Q: A phenylalanine sits among acidic residues on a helix of the target, a DUF1902 domain-containing protein from Rhizobium. The binder is a nanobody, numbered sequentially along its chain.

Target: MTTIKRYQVEQHTACDGWTNTWTEEEGGETTLQTFSSRAEAMAALTEFLEDLRVAVEAGDMAETYHRADFRVRAVRSRAGVEA

Starting binder: QVQLVESGGGLVQAEGSLRLSCLVSGDISSYLSMGWYRQAPGKQREFVARIFVDDTTEYADSVRGRFTISKDNSKKTLYLQMGSLQPEDTAVYYCRLRSFTTYWGQGTQVTVSS

The predicted pose of the binder on its target:
């Protein structure tokens, strides 16, 4: 059994603390979103916060999230689970 | 439950044009952005273009000035107008809808021959 190092974006939640709340749907499958490098995870977080800022400023979302509510963390996964 | 279906890919000569479409189906109460990504064999999926809820747009440097992203909310459709196509643009093109869940379509193949 081989595991590989992956990275995920975690959100601080009141009930569960830091947890990965990001999912990905492709081909009818829903999985937790992870990334192959810290740089990719950081870029994804930056992209998400920019998207969110625009939606909030446009009035399409009422809820505001702070950058400090998110972090990137390493996780280990089985080889062959999402590259 | 959200599904994205791309269409409009195919084989085209260099300097040619294609228009990709992405039909969004299902119930979406809100989204943050929509976009197009592409993946050539042996490479990672890369950003092409993104459109925000306020209709502002962002493009990868490699396609700026050649590709135009747009959407028609009444038809629940995202478009990518691709012009001045080059062999380097050959890839599977994926539609993406971003909320807290990232939704991907199945992809549509674009092949640009020299």
């Amino acid at each position: 059994m081989t595991t590989i190092k992956r990275y995920q974006v975690e959100q601080h939640t009141a009930c569960d603390g830091w947890t990965n709340t990001w999912t990905e749907e492709e081909g009818g499958e829903t999985t937790l979103q992870t990334f192959s490098s810290r740089a990719e995870a950081m870029a994804a977080l930056t992209e998400f916060l920019e998207d969110l800022r625009v939606a909030v400023e446009a009035g399409d979302m009422a809820e505001t999230y702070h950058r400090a509510d998110f972090r990137v963390r390493a996780v280990r996964s089985r080889a062959g689970v999402e590259a | 439950q959200v599904q994205l279906v791309e269409s409009g890919g195919g084989l085209v000569q260099a300097e040619g044009s294609l228009r990709l479409s992405c039909l969004v189906s299902g119930d979406i109460s809100s989204y943050l952005s929509m976009g197009w990504y592409r993946q050539a064999p042996g490479k990672q999926r890369e950003f092409v273009a993104r459109i925000f809820v306020d209709d502002t747009t962002e493009y990868a440097d490699s396609v700026r000035g050649r590709f135009t992203i747009s959407k028609d909310n009444s038809k629940k459709t995202l478009y990518l107008q691709m012009g001045s196509l080059q062999p380097e643009d050959t890839a599977v093109y994926y539609c993406r809808l971003r909320s807290f869940t990232t939704y991907w379509g199945q992809g549509t193949q674009v092949t640009v021959s020299s």

How do they meet?

A: Binder loops cover that residue, target Phe48, and its neighbors Glu47 and Asp51, while CDR3 pairs with a target strand at Thr23 and Glu25. Nothing here has been made or tested; structures and binding outcomes alike are computed.

Q: Binder Leu32 in CDR1 contacts target Phe48, Asp51, Leu52 and Met61, and Arg96 in CDR3 forms a salt bridge with target Glu47. Would Leu32Phe/Arg96Lys disrupt binding?

A: Yes, predicted binding weakens, so the starting design remains the current lead. The variant cannot be placed reliably, leaving the cause uncertain.

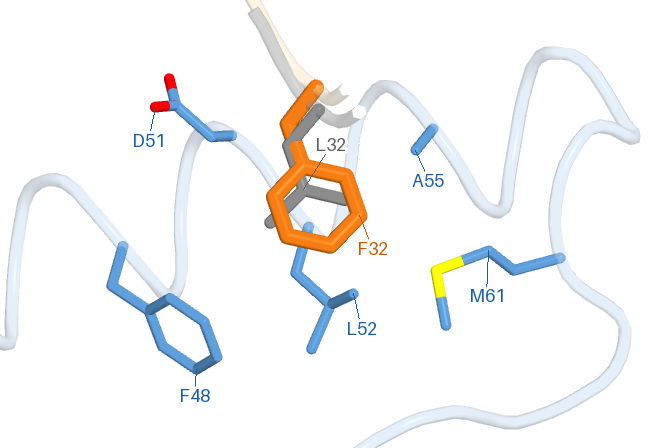
Leu32Phe, with the old side chain gray, the new one orange, and target Phe48, Asp51, Leu52, Ala55 and Met61 blue. Dashes in these pictures mark polar contacts in a single prediction; the text goes by what most predictions agree on, which may be fewer bonds.

Q: Binder Phe52 in CDR2 rests on target Glu50, Asp51 and Val54, while Ser99 in CDR3 grazes target Phe48. Is Phe52Leu/Ser99Asp an improvement?

A: Yes, a large predicted improvement, and it becomes the current lead. Binder Leu52 keeps only target Val54, Asp99 still grazes Phe48, and hydrogen bonds from binder Ser33 and Tyr37 disappear. The contacts don't explain the gain, and neither mutation can be credited alone.

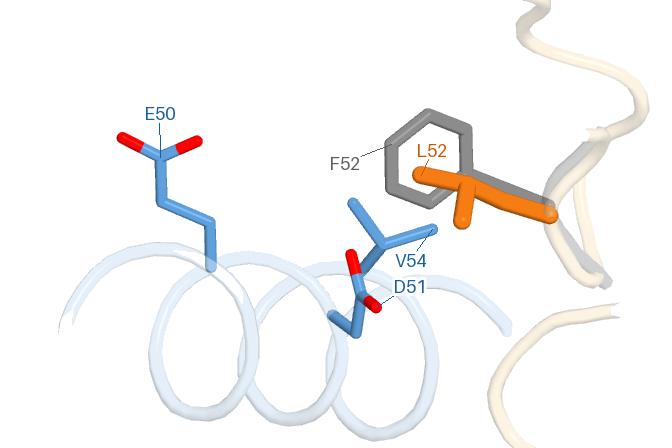
Phe52Leu beside target Glu50, Asp51 and Val54.

Q: Binder Ser33 in CDR1 now only brushes target Asp51, and Asp54 in CDR2 lies against target Val54. Any benefit from Ser33Leu/Asp54Gly?

A: None; it's a large predicted liability. Leu33 meets Asp51 and the Gly54 backbone hydrogen-bonds to target Asp60, but the binder shifts. Its Leu32 leaves target Phe48 and its Arg45 loses a salt bridge to target Glu26, probably outweighing the gains.

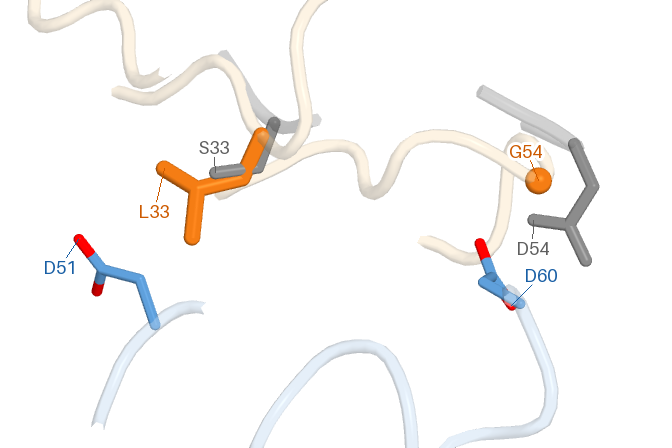
Asp54Gly and Ser33Leu near target Asp51 and Asp60, with the old binder laid onto the new pose.

Q: Binder Ser33 and Asp99 make only glancing contact with target Asp51 and Phe48, respectively. Does Ser33Ala/Asp99Phe undermine the current lead?

A: No, it builds on it in the predictions, and takes over as lead. Ala33 stays marginal, while Phe99 reaches target Met61 and binder Phe100 gains target Trp22. A ring plausibly suits this nonpolar patch better than a carboxylate, though Ala33 may contribute.

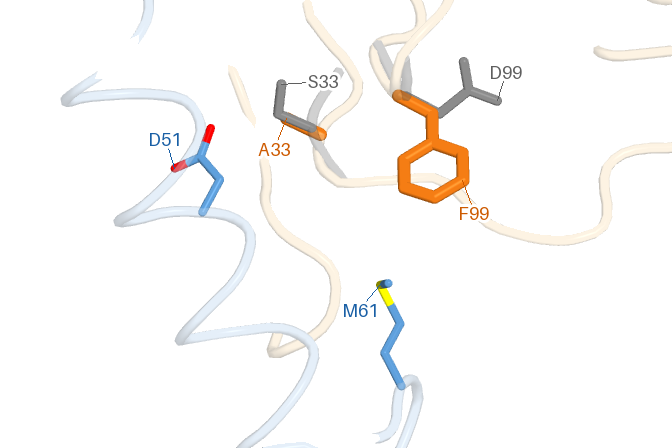
Asp99Phe and Ser33Ala with target Asp51 and Met61.

Q: Binder Phe99 leans on target Met61, and Thr102 in CDR3 pairs its backbone with target Thr23 and Glu25. Would Phe99Tyr/Thr102Gln disrupt binding?

A: Yes, modelled binding is weaker. Tyr99 keeps Met61 and Gln102 adds a hydrogen bond to target Glu24. However, binder Phe100 loses target Trp22 and its backbone bond to Thr23, which may cost more than the new bond returns.

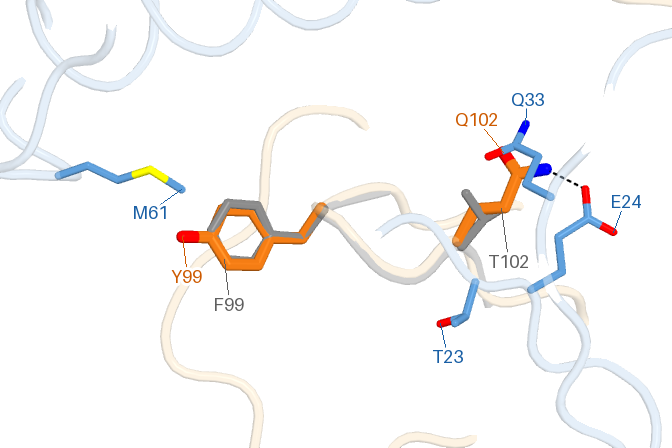
Thr102Gln and Phe99Tyr with target Thr23, Glu24, Gln33 and Met61.

Q: Binder Asp54 contacts target Val54, and Thr101 in CDR3 hydrogen-bonds to target Thr23 while touching Glu25. Does Asp54Val/Thr101Ser improve matters?

A: No, it's a predicted regression. The new valine meets target Ala55 and Asp60, but binder Leu52 and Val53 come off target Val54. Ser101 keeps the hydrogen bond but, lacking threonine's methyl, loses Glu25. Either loss of packing could be responsible.

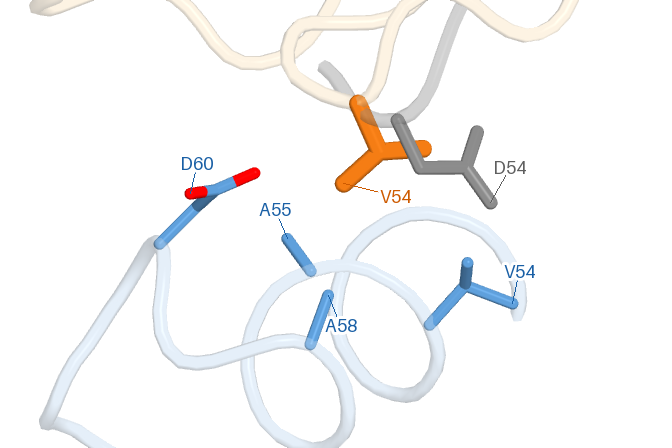
Asp54Val among target Val54, Ala55, Ala58 and Asp60.

Q: Binder Arg50 in CDR2 lies against target Glu47 and forms a salt bridge with Asp51, while binder Arg96 now has no consistent partner. Any benefit from Arg50Lys/Arg96Asn?

A: Yes, a predicted benefit, making this the current lead. Lys50 bridges to both acids, binder Arg98 gains the same partners, and Phe99 picks up target Phe48. Asn96 has no steady contact. Removing an idle arginine may let nearby positive charges settle, but the mutations aren't separated here.

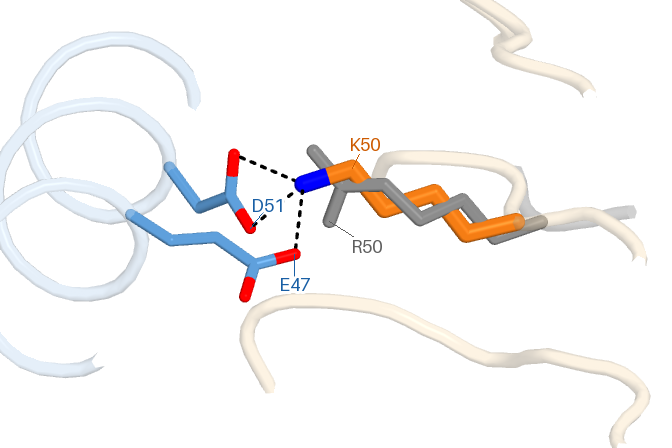
Arg50Lys facing target Glu47 and Asp51.

Q: Binder Ser30 in CDR1 skims target Asp60 and Met61, and Phe99 covers target Phe48 and Met61. Does Ser30Ile/Phe99Lys undermine the current lead?

A: Yes, severely in the predictions, and no dependable pose emerges. Putting a charge in place of a ring on a nonpolar patch is a plausible cause, although Ile30 could share the blame.

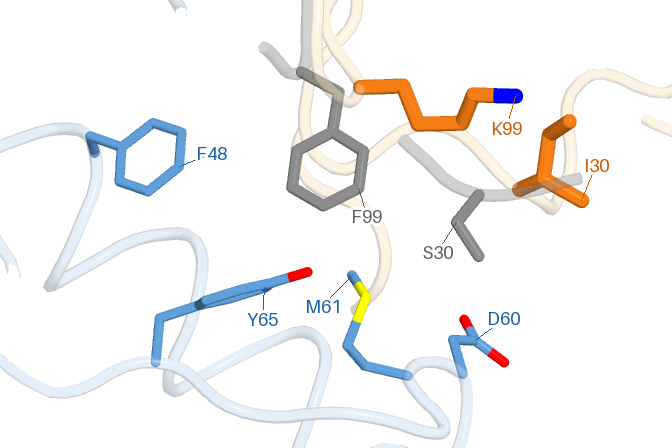
Phe99Lys and Ser30Ile laid onto the earlier design's pose, with target Phe48, Asp60, Met61 and Tyr65.

Q: Binder Leu32 sits among target Phe48, Asp51, Leu52 and Met61, and Tyr103 in CDR3 rests on target Glu25. Would Leu32Phe/Tyr103Met disrupt binding?

A: Yes, computed binding falls sharply, and the binder's placement is uncertain. Phe32 has now accompanied a loss with different partners, hinting that a rigid ring fits this spot less well than leucine.

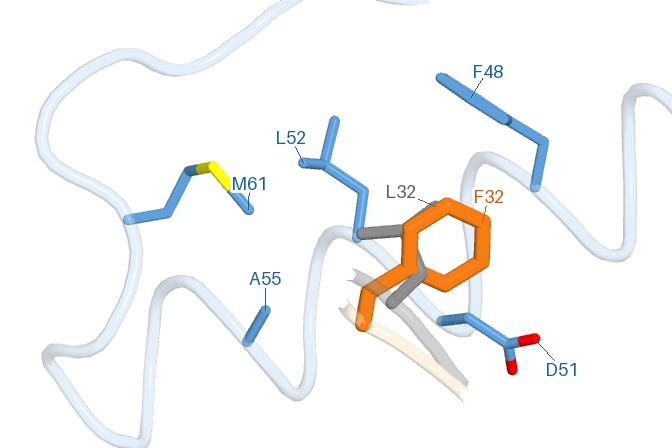
Leu32Phe laid onto the earlier design's pose, with target Phe48, Asp51, Leu52, Ala55 and Met61.

Q: Binder Leu52 now touches target Asp51 and Val54, and Thr101 engages target Thr23 and Glu25. Is Leu52Val/Thr101Ser an improvement?

A: No, a large predicted regression. Val52 keeps Asp51 but loses Val54, and Ser101 again keeps Thr23 but loses Glu25. Each mutation trims a carbon, and the shorter side chains probably leave the interface looser.

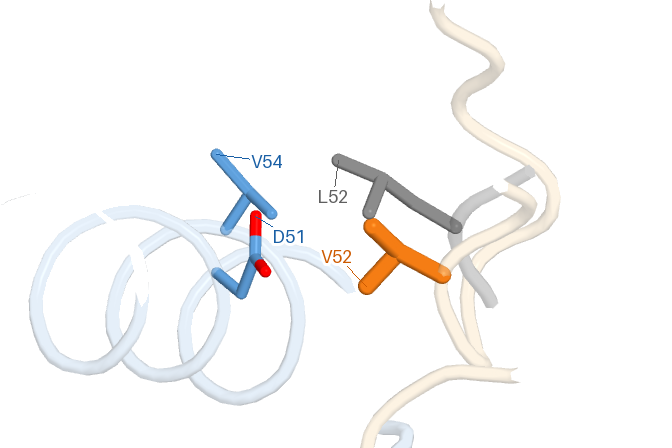
Leu52Val beside target Asp51 and Val54.

Q: Binder Lys50 bridges to target Glu47 and Asp51, and Tyr103 lies on target Glu25. Any benefit from Lys50Arg/Tyr103His?

A: No predicted benefit and no harm, so the current lead stays. Arg50 keeps both salt bridges. His103 still touches Glu25 and adds a hydrogen bond, while binder Glu58 comes near the like-charged Glu47. Either positive residue seems workable at binder position 50, unless the mutations offset each other.

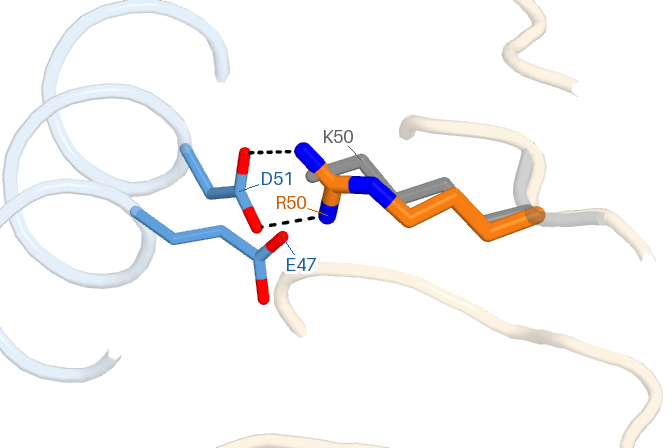
Lys50Arg facing target Glu47 and Asp51.

Q: Binder Ala33 just brushes target Asp51, and binder Leu52 contacts Asp51 and Val54. Does Ala33Leu/Leu52Lys undermine the current lead?

A: Yes, it's predicted to bind less well. Leu33 remains marginal. Lys52 gives up Val54 and forms a salt bridge with Asp51, but binder Lys50 loses that acid and Arg98 loses both it and target Glu47. The added charge seems to compete for a partner already taken.

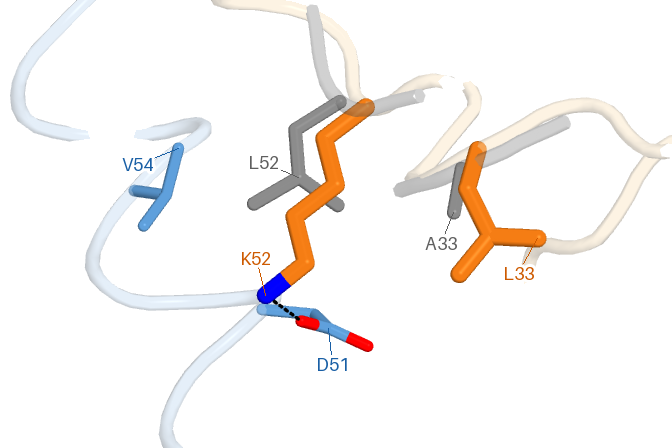
Leu52Lys and Ala33Leu near target Asp51 and Val54.

Q: Binder Tyr31 in CDR1 grazes target Ala55 and Met61, beside Leu32 on target Phe48, Asp51, Leu52 and Met61. Would Tyr31Phe/Leu32Phe disrupt binding?

A: Yes, modelled binding declines. Phe31 has no lasting contact. Phe32 keeps leucine's partners, but binder Phe99 loses target Phe48 and Phe100 loses target Gln11. The bulkier ring may crowd CDR3, which would fit the other Phe32 variants.

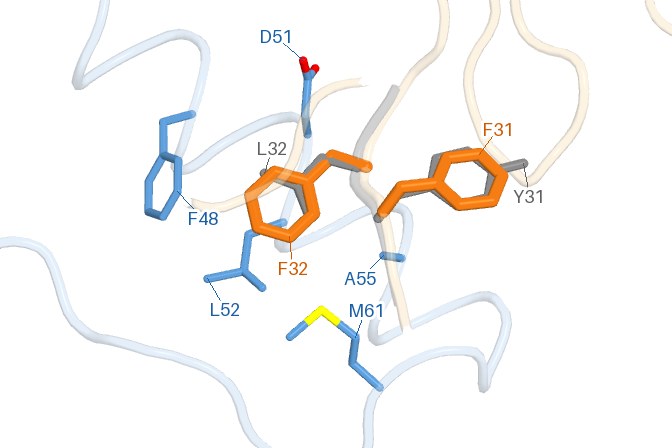
Leu32Phe and Tyr31Phe with target Phe48, Asp51, Leu52, Ala55 and Met61.

Q: Binder Lys50 pairs with target Glu47 and Asp51, and binder Leu52 touches Asp51 and Val54. Is Lys50Arg/Leu52Lys an improvement?

A: No, a predicted regression. Arg50 holds both acids and Lys52 bridges to Asp51, yet the Val54 contact goes and binder Phe99 leaves target Phe48. Since Arg50 is tolerated elsewhere, Lys52 is the likelier cause: an extra salt bridge apparently doesn't replace leucine's nonpolar packing.

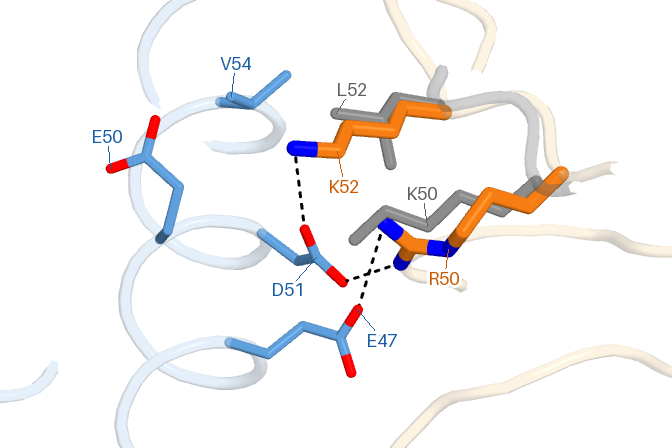
Leu52Lys and Lys50Arg with target Glu47, Glu50, Asp51 and Val54.

Q: Binder Ser30 lightly touches target Asp60 and Met61, while Phe99 rests on target Phe48 and Met61. Any benefit from Ser30Val/Phe99Gln?

A: None; the predicted cost is large. Val30 finds no steady partner, Gln99 only skims Phe48, and binder Arg98 loses its salt bridges to target Glu47 and Asp51. The ring may both cover the patch and steady its neighbor, though Val30's share is unknown.

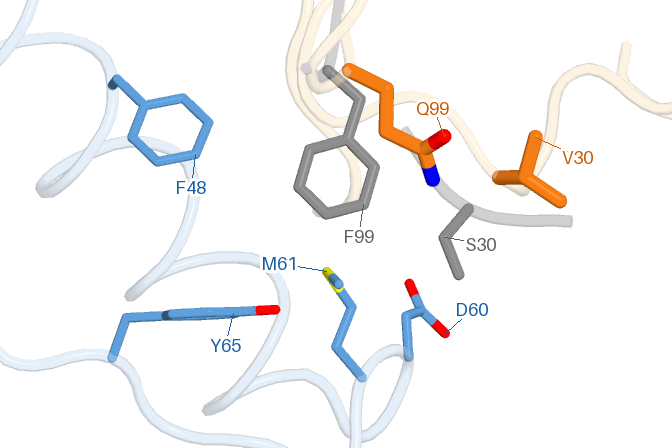
Phe99Gln and Ser30Val with target Phe48, Asp60, Met61 and Tyr65.

Q: Binder Ala33 sits at the fringe of target Asp51, and Asp54 contacts target Val54. Does Ala33Pro/Asp54Ser undermine the current lead?

A: Yes, heavily in the predictions, with no trustworthy pose to inspect. Proline restricts the backbone and removes an amide hydrogen, so it might distort CDR1 beside Leu32, but Ser54 can't be cleared.

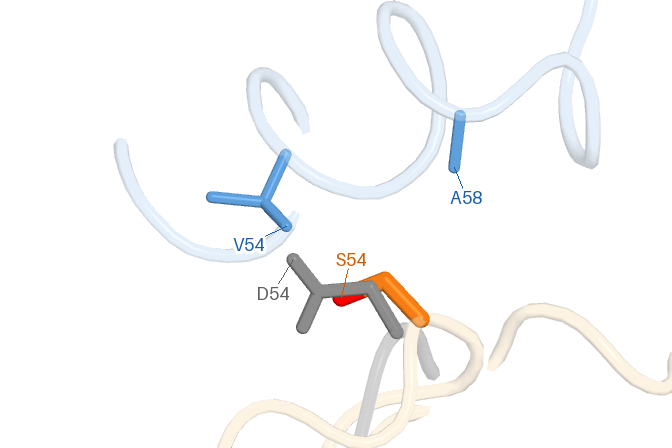
Asp54Ser near target Val54 and Ala58.

Q: Binder Ser30 brushes target Asp60 and Met61, and Asp54 lies against target Val54. Would Ser30Asn/Asp54Trp disrupt binding?

A: Yes, computed binding is much weaker. Asn30 has no consistent contact. Trp54 trades Val54 for target Ala58 and Asp60, and hydrogen-bonds to the Ala58 backbone. These contacts don't explain so large a loss, though every variant altering either position fares worse.

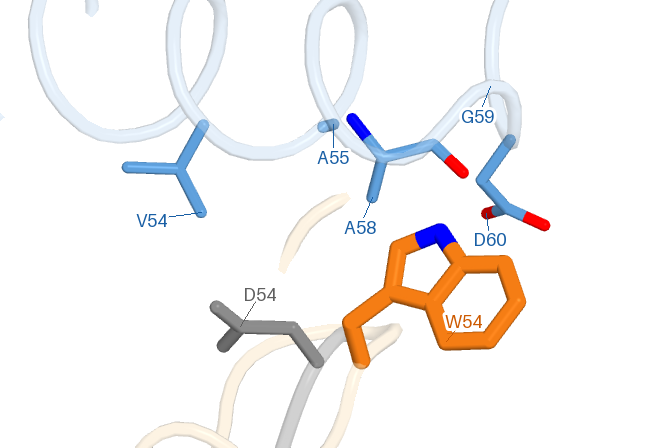
Asp54Trp among target Val54, Ala55, Ala58, Gly59 and Asp60.

Q: Which design comes out best overall?

A: The current lead, carrying Ser33Ala/Arg50Lys/Phe52Leu/Arg96Asn/Ser99Phe relative to the start. It is predicted to bind far better, with a confidently modelled interface.

Final binder: QVQLVESGGGLVQAEGSLRLSCLVSGDISSYLAMGWYRQAPGKQREFVAKILVDDTTEYADSVRGRFTISKDNSKKTLYLQMGSLQPEDTAVYYCNLRFFTTYWGQGTQVTVSS

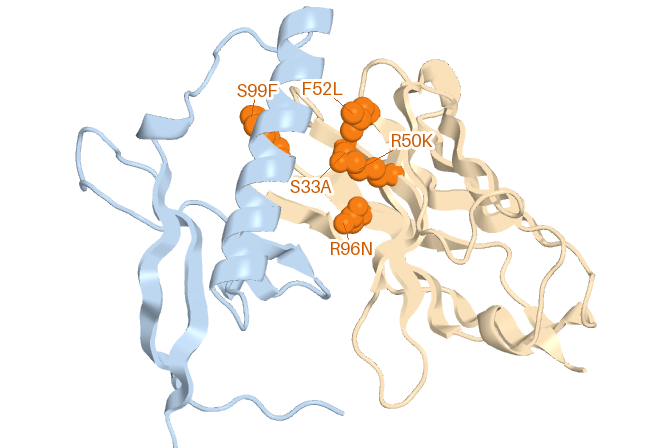
The whole final complex, with the target pale blue, the binder pale orange, and side chains that differ from the start as orange spheres.

Q: What does this target want from a binder?

A: The predictions favor nonpolar cover around target Phe48: binder Leu32 and Phe99 toward Met61, and Phe100 toward Trp22, Tyr65 and Phe70. Target Glu47 and Asp51 suit positive charges, supplied by lysine or arginine at binder position 50 and by Arg98. Target Val54 suits binder Leu52 and Asp54.

Along the target strand, the favored design keeps backbone pairing through binder Phe100, Thr102 and Trp104, Thr101 against Thr23 and Glu25, and a framework salt bridge from Arg45 to target Glu26.

On the binder, the predictions favor keeping Ser30 and a small residue at 33. They argue against phenylalanine at 32, valine or lysine at 52, serine at 101, and replacing Phe99 with something more polar. Because mutations come in pairs, each preference is an inference.